Q: The target is a bacteriophage CI repressor helix-turn-helix domain-containing protein from Flavobacterium, possibly just one domain of it.

Target sequence: MNDATSRFLDVYEYLKTKKIVKNSRDFANELNISTSLFTEISKKRTNAGMIPIQNLIKKYKDIDANWLLTGEGSMIKNSSIEININYKELAEARLEIISLKDEKIEWLNKELKKKKGL

Starting antibody Fv, numbered sequentially along each chain: VH: QVQLVQSGAEVKKPGASVKVSCKASGYTSTDDDYHWVRQAPGQGLEWMGETYGGGSETTYNEKFKGKATMTRDTSTSTAYMELSSLRSEDTAVYYCTIRVYDDSYRTYWGQGTLVTVSS VL: DIVMTQTPLSLSVTPGQPASISCRSSQSISPDPDNILIEWYLQKPGQSPKLLIYKASNRASGVPDRFSGSGSGTGFTLKISRVEAEDVGVYYCFQRNSDDKTFGGGTKLEIK

Computed backbone of the complex, before any changes:
């Protein structure tokens, strides 16, 4: 079971503790997934796939998606607008860095092919 | 190594009830899931329902709601499936099966119990 | 209910030759590979069913590597790379993605 699935299940327990959901059947219905699929995830026989995770984030806006996927930060979003702006800017910067690294890798691969061809 | 032993064959008249037992031996857990599958003579497999481990929650195939009752006794590692108001079309081999609670996806099946419903 | 339709209904194979069995669902199964809860079972003559494949493509413990499963969406396939005499029986696909779990109708494998 991967780390994101473990945090997905932590969210279920949190929502149940807060009485936002009653039980596994209620949670599965709220996420528009079958009780059968959620049972397999909760029994640790499979990971939560992208659809259960997306549906959780879409349904429960207070859950921090970055925490759910990476483990960084806290389960619950900070209510500060300034903090939310900072996370958006950080995510955009990280995507740009990934793009630049991909371009560099591609350039390096081309240089390697030139050297081997020469 | 889990072994499932089911109760013996039964002959019943229409309108009667039958209760099939399934005893697990070997290394088992209260978190194992039990489910029941039937096979009419010369026919395919039909899923009837499941009793989840860690509690008494049961999910029935809609066809069998009100007709089948699935229970388990964790102290004896035994699952039960009771069918009421038997009809001739209920004649079948009834299998119990477990999915072991771990990530290995190990499953075990009982030997089957033939239930014959005839007038 | 998700209806599972198997083809062919029966299959006669010369030993050592490949076999392929198809299973089609009436609804799309999860797009996430980890959440495709499709299984394949073999029921040998006079025996209880035995799990071959879980989560569409994973071999159960003790299943020979000549068995493989694949598929996504609505189409799923069980392949046997080289059929052996011990492979005789009826093969069933099974979906566990919905609360009303369903078997396919079965495919009988025979040796020519």
């Amino acid at each position: 079971m991967n780390d994101a699935t473990s945090r997905f299940l932590d969210v279920y327990e949190y929502l149940k503790t807060k009485k936002i959901v009653k039980n596994s059947r209620d949670f599965a219905n709220e996420l528009n997934i079958s009780t059968s699929l959620f049972t397999e995830i909760s029994k640790k026989r499979t990971n939560a796939g992208m659809i259960p995770i997306q549906n959780l984030i879409k349904k429960y806006k207070d859950i921090d998606a970055n925490w759910l996927l990476t483990g960084e930060g806290s389960m619950i979003k900070n209510s500060s607008i300034e903090i939310n702006i900072n996370y958006k800017e950080l995510a955009e910067a990280r995507l740009e860095i990934i793009s630049l690294k991909d371009e560099k890798i591609e350039w390096l691969n081309k240089e390697l092919k030139k050297k081997k061809g020469l | 190594q889990v072994q499932l032993v089911q109760s013996g064959a039964e002959v019943k008249k229409p309108g009667a009830s039958v209760k099939v037992s399934c005893k697990a031996s070997g290394y088992t857990s209260t978190d194992d899931d039990y489910h029941w599958v039937r096979q009419a003579p010369g026919q395919g497999l039909e899923w009837m329902g499941e009793t989840y481990g860690g509690g008494s929650e049961t999910t029935y195939n809609e066809k069998f709601k009100g007709k089948a009752t699935m229970t388990r006794d964790t102290s004896t590692s035994t699952a039960y499936m009771e069918l009421s108001s038997l009809r001739s079309e209920d004649t079948a081999v009834y299998y119990c099966t477990i999915r072991v609670y771990d990530d290995s996806y190990r499953t075990y099946w009982g030997q089957g119990t033939l239930v014959t419903v005839s007038s | 209910d998700i209806v599972m339709t198997q083809t062919p209904l029966s299959l006669s194979v010369t030993p050592g030759q490949p076999a392929s069995i198809s299973c089609r669902s009436s609804q799309s199964i999860s797009p996430d590979p980890d959440n495709i809860l499709i299984e394949w079972y073999l029921q040998k003559p006079g025996q209880s069913p035995k799990l071959l494949i879980y989560k569409a493509s994973n071999r159960a413990s003790g299943v020979p590597d000549r068995f493989s499963g694949s598929g996504s969406g609505t189409g799923f396939t069980l392949k046997i790379s080289r059929v052996e005499a011990e492979d005789v029986g009826v093969y069933y696909c099974f979906q566990r993605n919905s609360d009303d779990k369903t078997f396919g109708g079965g495919t009988k494998l025979e040796i020519k």

A: All structures and outcomes here are computed predictions, not laboratory measurements.

Q: What happens with heavy-chain Asp102Gln plus light-chain Pro31Glu, Asn35Ile and Asn97Tyr?

A: This step is predicted to destabilize the complex severely, leaving no reliable pose. In light-chain CDR-L1, Pro31 rests against target Ile51, and Asn35 hydrogen-bonds to the backbone of target Asn47 and Gly49. Isoleucine's side chain cannot make those bonds, a plausible cost, though the mutations cannot be judged separately.

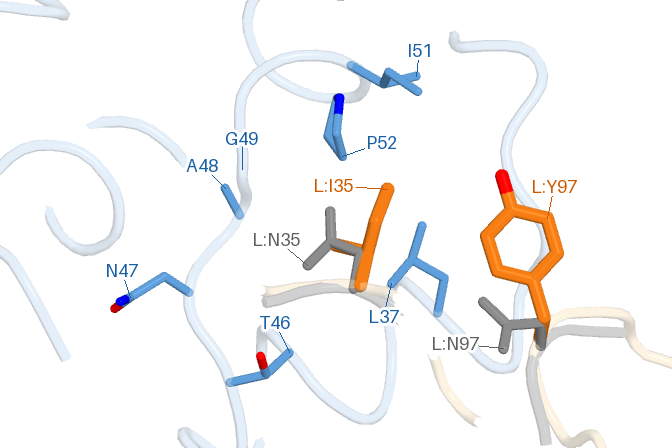
Light-chain Asn35Ile and Asn97Tyr, with old side chains gray, new ones orange and target residues, including Leu37, Asn47 and Gly49, blue. Only one of the repeated predictions is pictured each time, with dashes for its possible hydrogen bonds; the text goes by what most predictions agree on, which may be fewer bonds.

Q: What about heavy-chain Gly53Ala, Arg99Thr and Tyr105Gly with light-chain Leu37His?

A: They are predicted to destabilize the complex. Heavy-chain positions 99 and 105 lose their packing against target Arg45. Light-chain Leu37 lies against target Leu37 and Glu40, whereas the more polar histidine meets target Asn29 and Asn32 in a shifted pose. Heavy-chain Asp33 also loses its salt bridges to target Lys43 and Arg45.

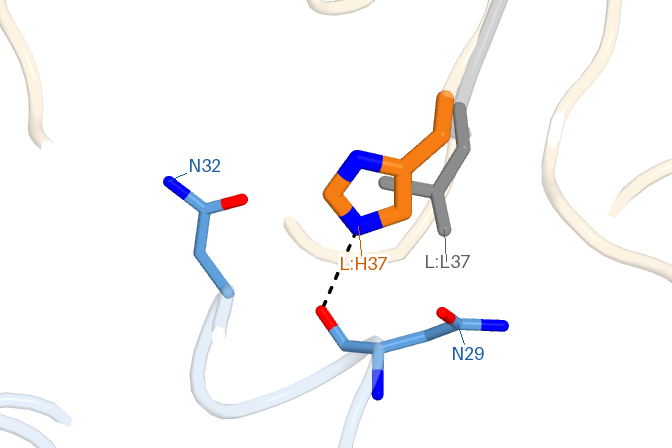
Light-chain Leu37His near target Asn29 and Asn32, with the old binder laid onto the new pose.

Q: And heavy-chain Glu57Phe, Asp102Gly and Tyr105Pro?

A: The set is predicted to destabilize the complex greatly, and no placement is convincing. Phenylalanine cannot keep the salt bridge from heavy-chain Glu57 to target Arg25. Glycine and proline may also reshape CDR-H3 beside target Arg45.

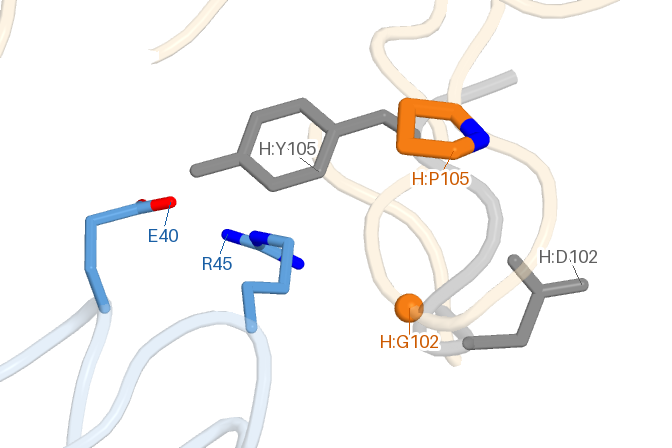
Heavy-chain Tyr105Pro and Asp102Gly, laid onto the earlier pose near target Glu40 and Arg45.

Q: How do heavy-chain Asp33Ala and Tyr105Phe fare with light-chain Lys101Leu?

A: They are predicted to destabilize the complex sharply, with no dependable pose. Alanine removes the charge that pairs heavy-chain Asp33 with target Lys43 and Arg45, and leucine cannot replace light-chain Lys101's hydrogen bond to target Ser36. The lost acid is a reasonable suspect, but is not tested alone.

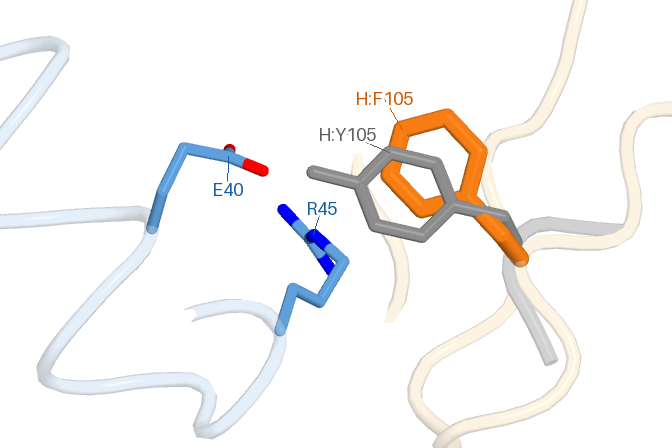
Heavy-chain Tyr105Phe, laid onto the earlier pose near target Glu40 and Arg45.

Q: What comes of heavy-chain Tyr101Asp with light-chain Asp34Lys and Leu37Met?

A: This combination is predicted to destabilize the complex heavily, and the pose becomes uncertain. It removes the ring of heavy-chain Tyr101 from target Lys43, reverses the charge of light-chain Asp34, which hydrogen-bonds to target Thr46 and Asn47, and alters the leucine lying against target Leu37. Any of these could matter.

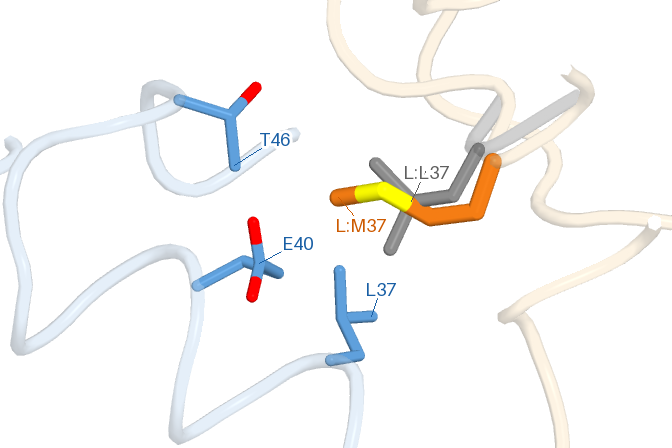
Light-chain Leu37Met, laid onto the earlier pose near target Leu37, Glu40 and Thr46.

Q: What follows from heavy-chain Tyr52Phe and Tyr101Phe with light-chain Asp100Pro?

A: Together they are predicted to stabilize the complex, and become the running best. The pose shifts, and heavy-chain residue 52 in CDR-H2 extends its packing from target Thr39 to Thr35 and Ser36 as well. Heavy-chain residue 101 trades packing on target Lys43 for a hydrogen bond from its backbone to target Arg45. Light-chain position 100 makes no lasting contact before or after. Shedding hydroxyls may let the rings settle differently, and proline may stiffen CDR-L3, but the credit belongs to the set.

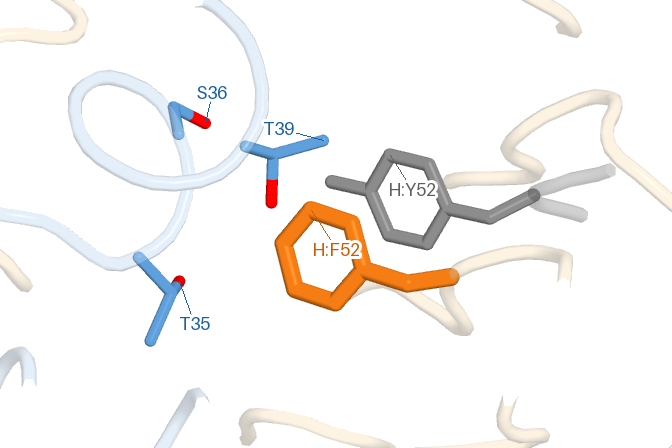
Heavy-chain Tyr52Phe beside target Thr35, Ser36 and Thr39.

Q: On that design, what do heavy-chain Asp31Trp and Glu57Tyr do with light-chain Asp99Leu?

A: They are predicted to destabilize the complex drastically, and no credible pose emerges. Acids give way to bulkier, uncharged residues at polar sites: heavy-chain Asp31 meets target Lys43, heavy-chain Glu57 now hydrogen-bonds to target Ser24, and light-chain Asp99 to target Thr35. These sites may suit the replacements poorly.

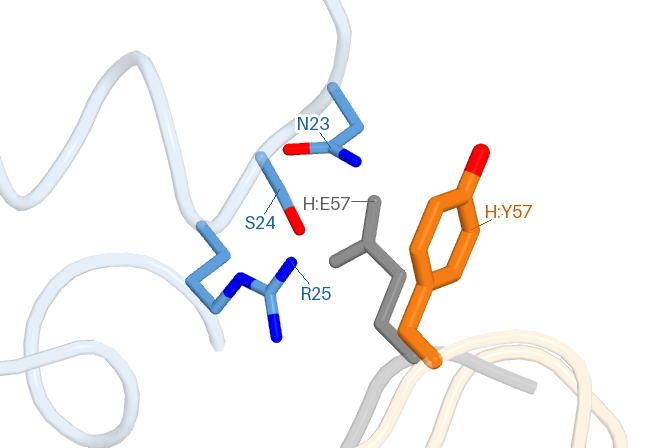
Heavy-chain Glu57Tyr, laid onto the earlier pose near target Asn23, Ser24 and Arg25.

Q: What does light-chain Asp99Asn do alone?

A: It is predicted to destabilize the complex severely. The aspartate in CDR-L3 touches target Ser34 and hydrogen-bonds to both the backbone and side chain of target Thr35. Asparagine keeps none of this, and heavy-chain Asp31 and Asp33 lose their bonds to target Lys43 too. Since the shapes are so similar, the carboxylate probably matters. Target Thr35 lies at the start of a helix, where exposed backbone NH groups typically welcome a negative charge.

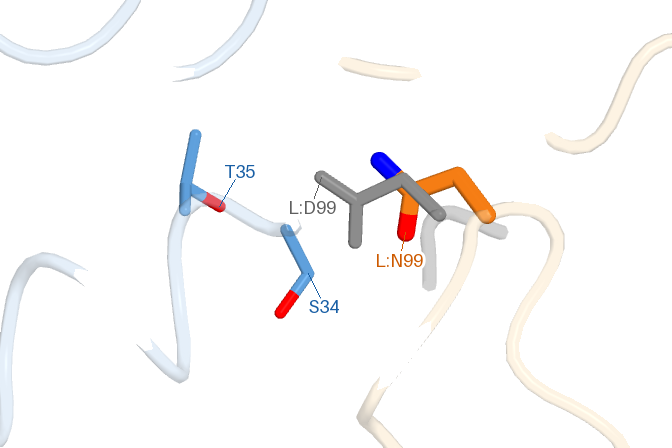
Light-chain Asp99Asn beside target Ser34 and Thr35.

Q: How about heavy-chain Asp31Tyr, Thr59Trp and Ser104Asp with light-chain Asp34His?

A: This step is predicted to destabilize the complex greatly, leaving its arrangement unresolved. Heavy-chain Thr59 hydrogen-bonds to target Thr35, where tryptophan may be too large, and heavy-chain Ser104 to target Glu40 and Arg45, where aspartate could repel the glutamate. The other mutations remove acids near target Lys43 and Thr46.

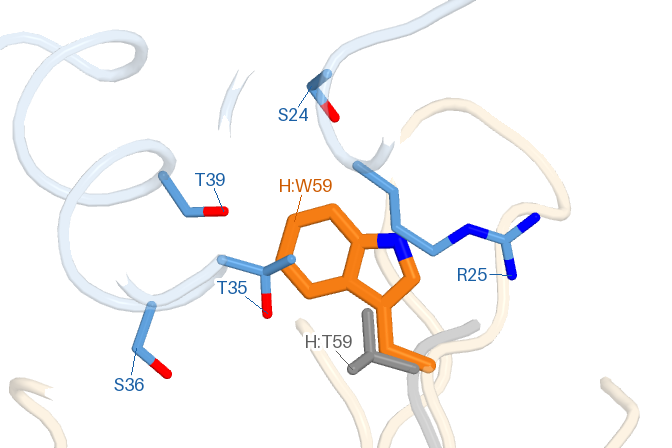
Heavy-chain Thr59Trp, laid onto the earlier pose near target Arg25, Thr35 and Ser36.

Q: What is the effect of light-chain Lys101Pro?

A: It is predicted to stabilize the complex and joins the running best. Lysine hydrogen-bonds to target Thr35 and Ser36, while proline only grazes Ser36. Elsewhere, light-chain Leu37 gains packing on target Ser36 and heavy-chain Tyr105 engages target Glu40 and Arg45, though heavy-chain Glu50 and Thr59 lose hydrogen bonds. The contacts alone do not explain the gain. Proline may steady CDR-L3, or removing a positive charge near the start of that helix may help.

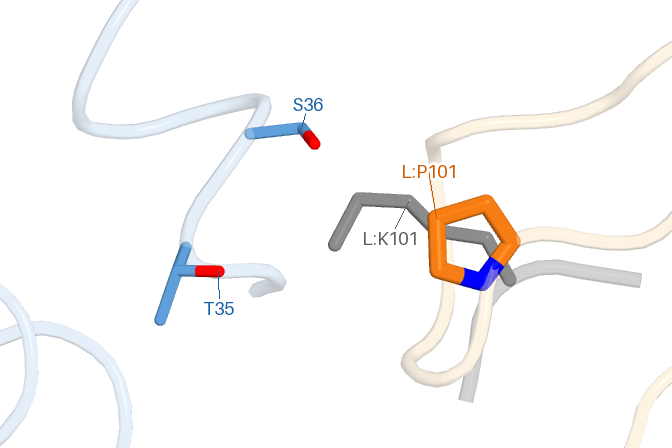
Light-chain Lys101Pro beside target Thr35 and Ser36.

Q: Where do heavy-chain Gly55Asp, Phe101Tyr and Tyr105Gly lead?

A: They are predicted to leave stability about the same, and are not kept. On the heavy chain, Asp55 just brushes target Asn23 and Ser24, and Tyr101 packs against target Lys43 as the phenylalanine now does, adding a bond from its backbone to target Arg45. Gly105 gives up the tyrosine's contacts with target Glu40 and Arg45. Either these changes matter little or they offset one another.

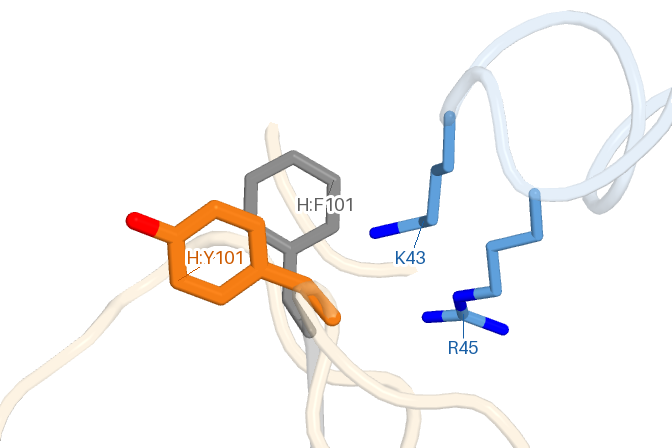
Heavy-chain Phe101Tyr beside target Lys43 and Arg45.

Q: And heavy-chain Tyr105Asn by itself?

A: Stability is predicted to be essentially unchanged, so the running best stands. Asparagine only skims target Glu40 and Arg45, losing the tyrosine's hydrogen bonds and packing. Those contacts therefore appear dispensable, perhaps because water serves these charged residues equally well.

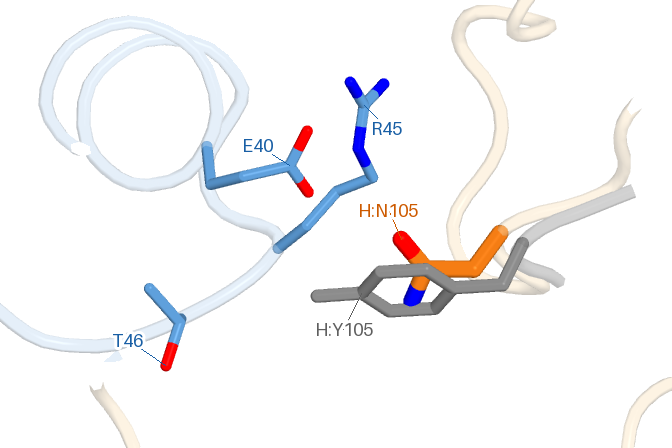
Heavy-chain Tyr105Asn near target Glu40, Arg45 and Thr46.

Q: What results from heavy-chain Gly55Asp, Ser56Gly, Thr58Ser and Tyr105Leu?

A: The group is predicted to stabilize the complex, and is carried forward. This time heavy-chain Asp55 forms a salt bridge with target Arg25, while heavy-chain Phe52 leaves target Thr39 to pack against that arginine. Heavy-chain Phe101 gains packing on target Arg45. Heavy-chain Gly56, Ser58 and Leu105 make no persistent contact, and the backbone bond from position 58 to target Arg25 is lost.

An acid and an aromatic ring suit arginine's flat, charged end. Since Gly55Asp earlier came with no gain, the neighboring mutations may help CDR-H2 position it, though nothing isolates that effect.

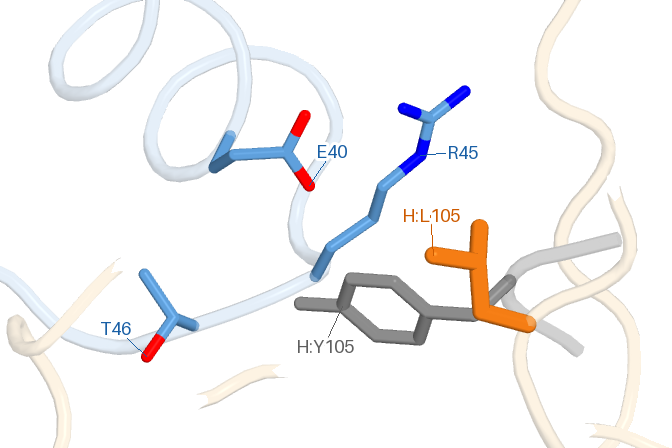
Heavy-chain Tyr105Leu near target Glu40, Arg45 and Thr46.

Q: What does heavy-chain Ser104Thr do?

A: It is predicted to make little difference to stability, and is left out. In the current pose neither residue keeps contact with the target, so the extra methyl group apparently has nothing to act on.

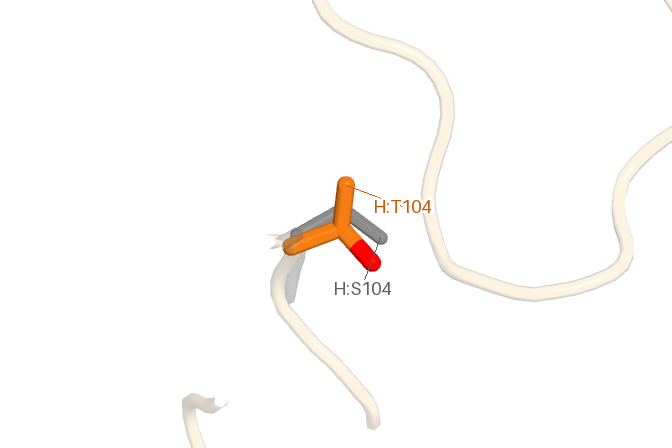
Heavy-chain Ser104Thr, with no target residue close enough to be drawn.

Q: What about heavy-chain Asp33Tyr, Glu57Trp and Thr59Tyr with light-chain Lys55Ser?

A: These are predicted to destabilize the complex. Heavy-chain Tyr33 exchanges a salt bridge with target Lys43 for glancing contacts, although heavy-chain Asp32 picks up that lysine. Heavy-chain Trp57 packs against target Arg25, but heavy-chain residues 52 and 59 stop doing so. Light-chain Ser55 loses the lysine's hydrogen bond to target Thr46. The added rings seem to displace existing contacts without making up for them.

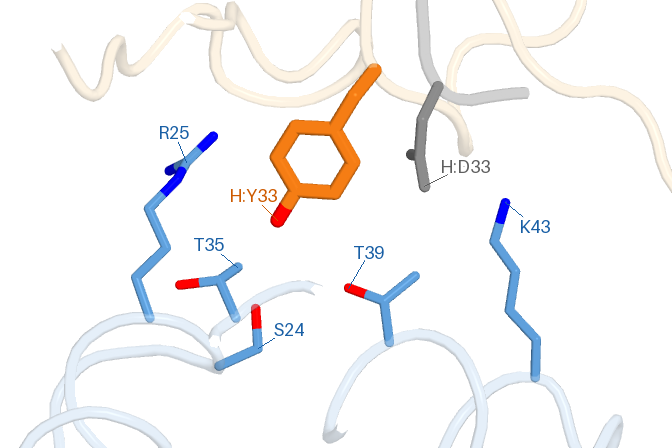
Heavy-chain Asp33Tyr among target Ser24, Arg25, Thr35, Thr39 and Lys43.

Q: And heavy-chain Asp33Glu and Glu57Arg with light-chain Asn35Gln?

A: The step is predicted to destabilize the complex strongly. Heavy-chain Glu33 switches its salt bridge from target Lys43 to Arg45 and approaches the like-charged target Glu40. Heavy-chain Arg57 lies against target Asn23, and heavy-chain Phe52 and Asp55 both release target Arg25, possibly because the new positive charge disturbs that site. Light-chain Gln35 bonds to the backbone of target Asn47 and Ala48 instead of Asn47 and Gly49, while light-chain Pro31 loses target Ile51. Longer side chains may misalign these contacts even when their chemistry is conserved.

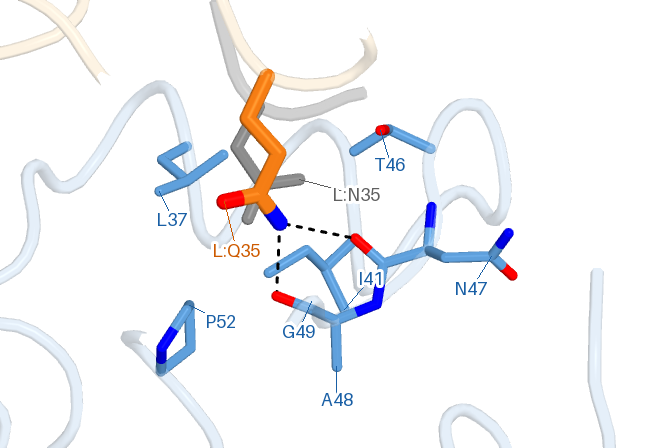
Light-chain Asn35Gln near target Leu37, Asn47, Ala48 and Gly49.

Q: Which design is best overall?

A: It carries heavy-chain Tyr52Phe, Gly55Asp, Ser56Gly, Thr58Ser, Tyr101Phe and Tyr105Leu, with light-chain Asp100Pro and Lys101Pro. Together these are predicted to stabilize the complex greatly relative to the start, with a confidently modelled interface.

Its sequence is: VH: QVQLVQSGAEVKKPGASVKVSCKASGYTSTDDDYHWVRQAPGQGLEWMGETFGGDGESTYNEKFKGKATMTRDTSTSTAYMELSSLRSEDTAVYYCTIRVFDDSLRTYWGQGTLVTVSS VL: DIVMTQTPLSLSVTPGQPASISCRSSQSISPDPDNILIEWYLQKPGQSPKLLIYKASNRASGVPDRFSGSGSGTGFTLKISRVEAEDVGVYYCFQRNSDPPTFGGGTKLEIK

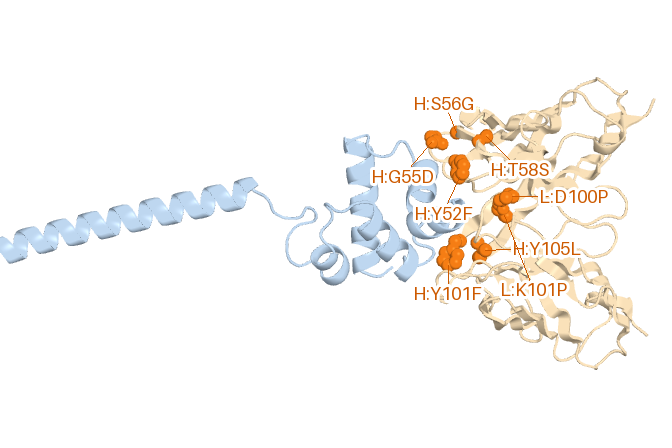
The whole final complex, with the target pale blue, the binder pale orange and side chains that differ from the start as orange spheres.

Q: What does this target want from a binder?

A: The predictions favor short acids at its polar and basic sites. The clearest case is light-chain Asp99 at target Thr35. Heavy-chain Asp31 and Asp33 pair with target Lys43, and heavy-chain Asp55 with target Arg25. Aromatic rings complement them, with heavy-chain Phe52 on target Arg25 and heavy-chain Phe101 on target Arg45.

On the light chain, the favored design keeps Asn35 bonded to the backbone of target Asn47 and Gly49, Asp34 and Lys55 at target Thr46, and Arg96 paired with target Glu40. Leu37 and Pro31 give nonpolar packing against target Leu37 and Ile51, respectively. Proline is preferred over lysine at light-chain 101, while heavy-chain 104 and 105 tolerate some change.

Above all, the predictions argue against neutralizing light-chain Asp99. Less directly, because these mutations come in groups, they discourage replacing interface acids with bulky or positive residues and enlarging heavy-chain Asp33 or light-chain Asn35.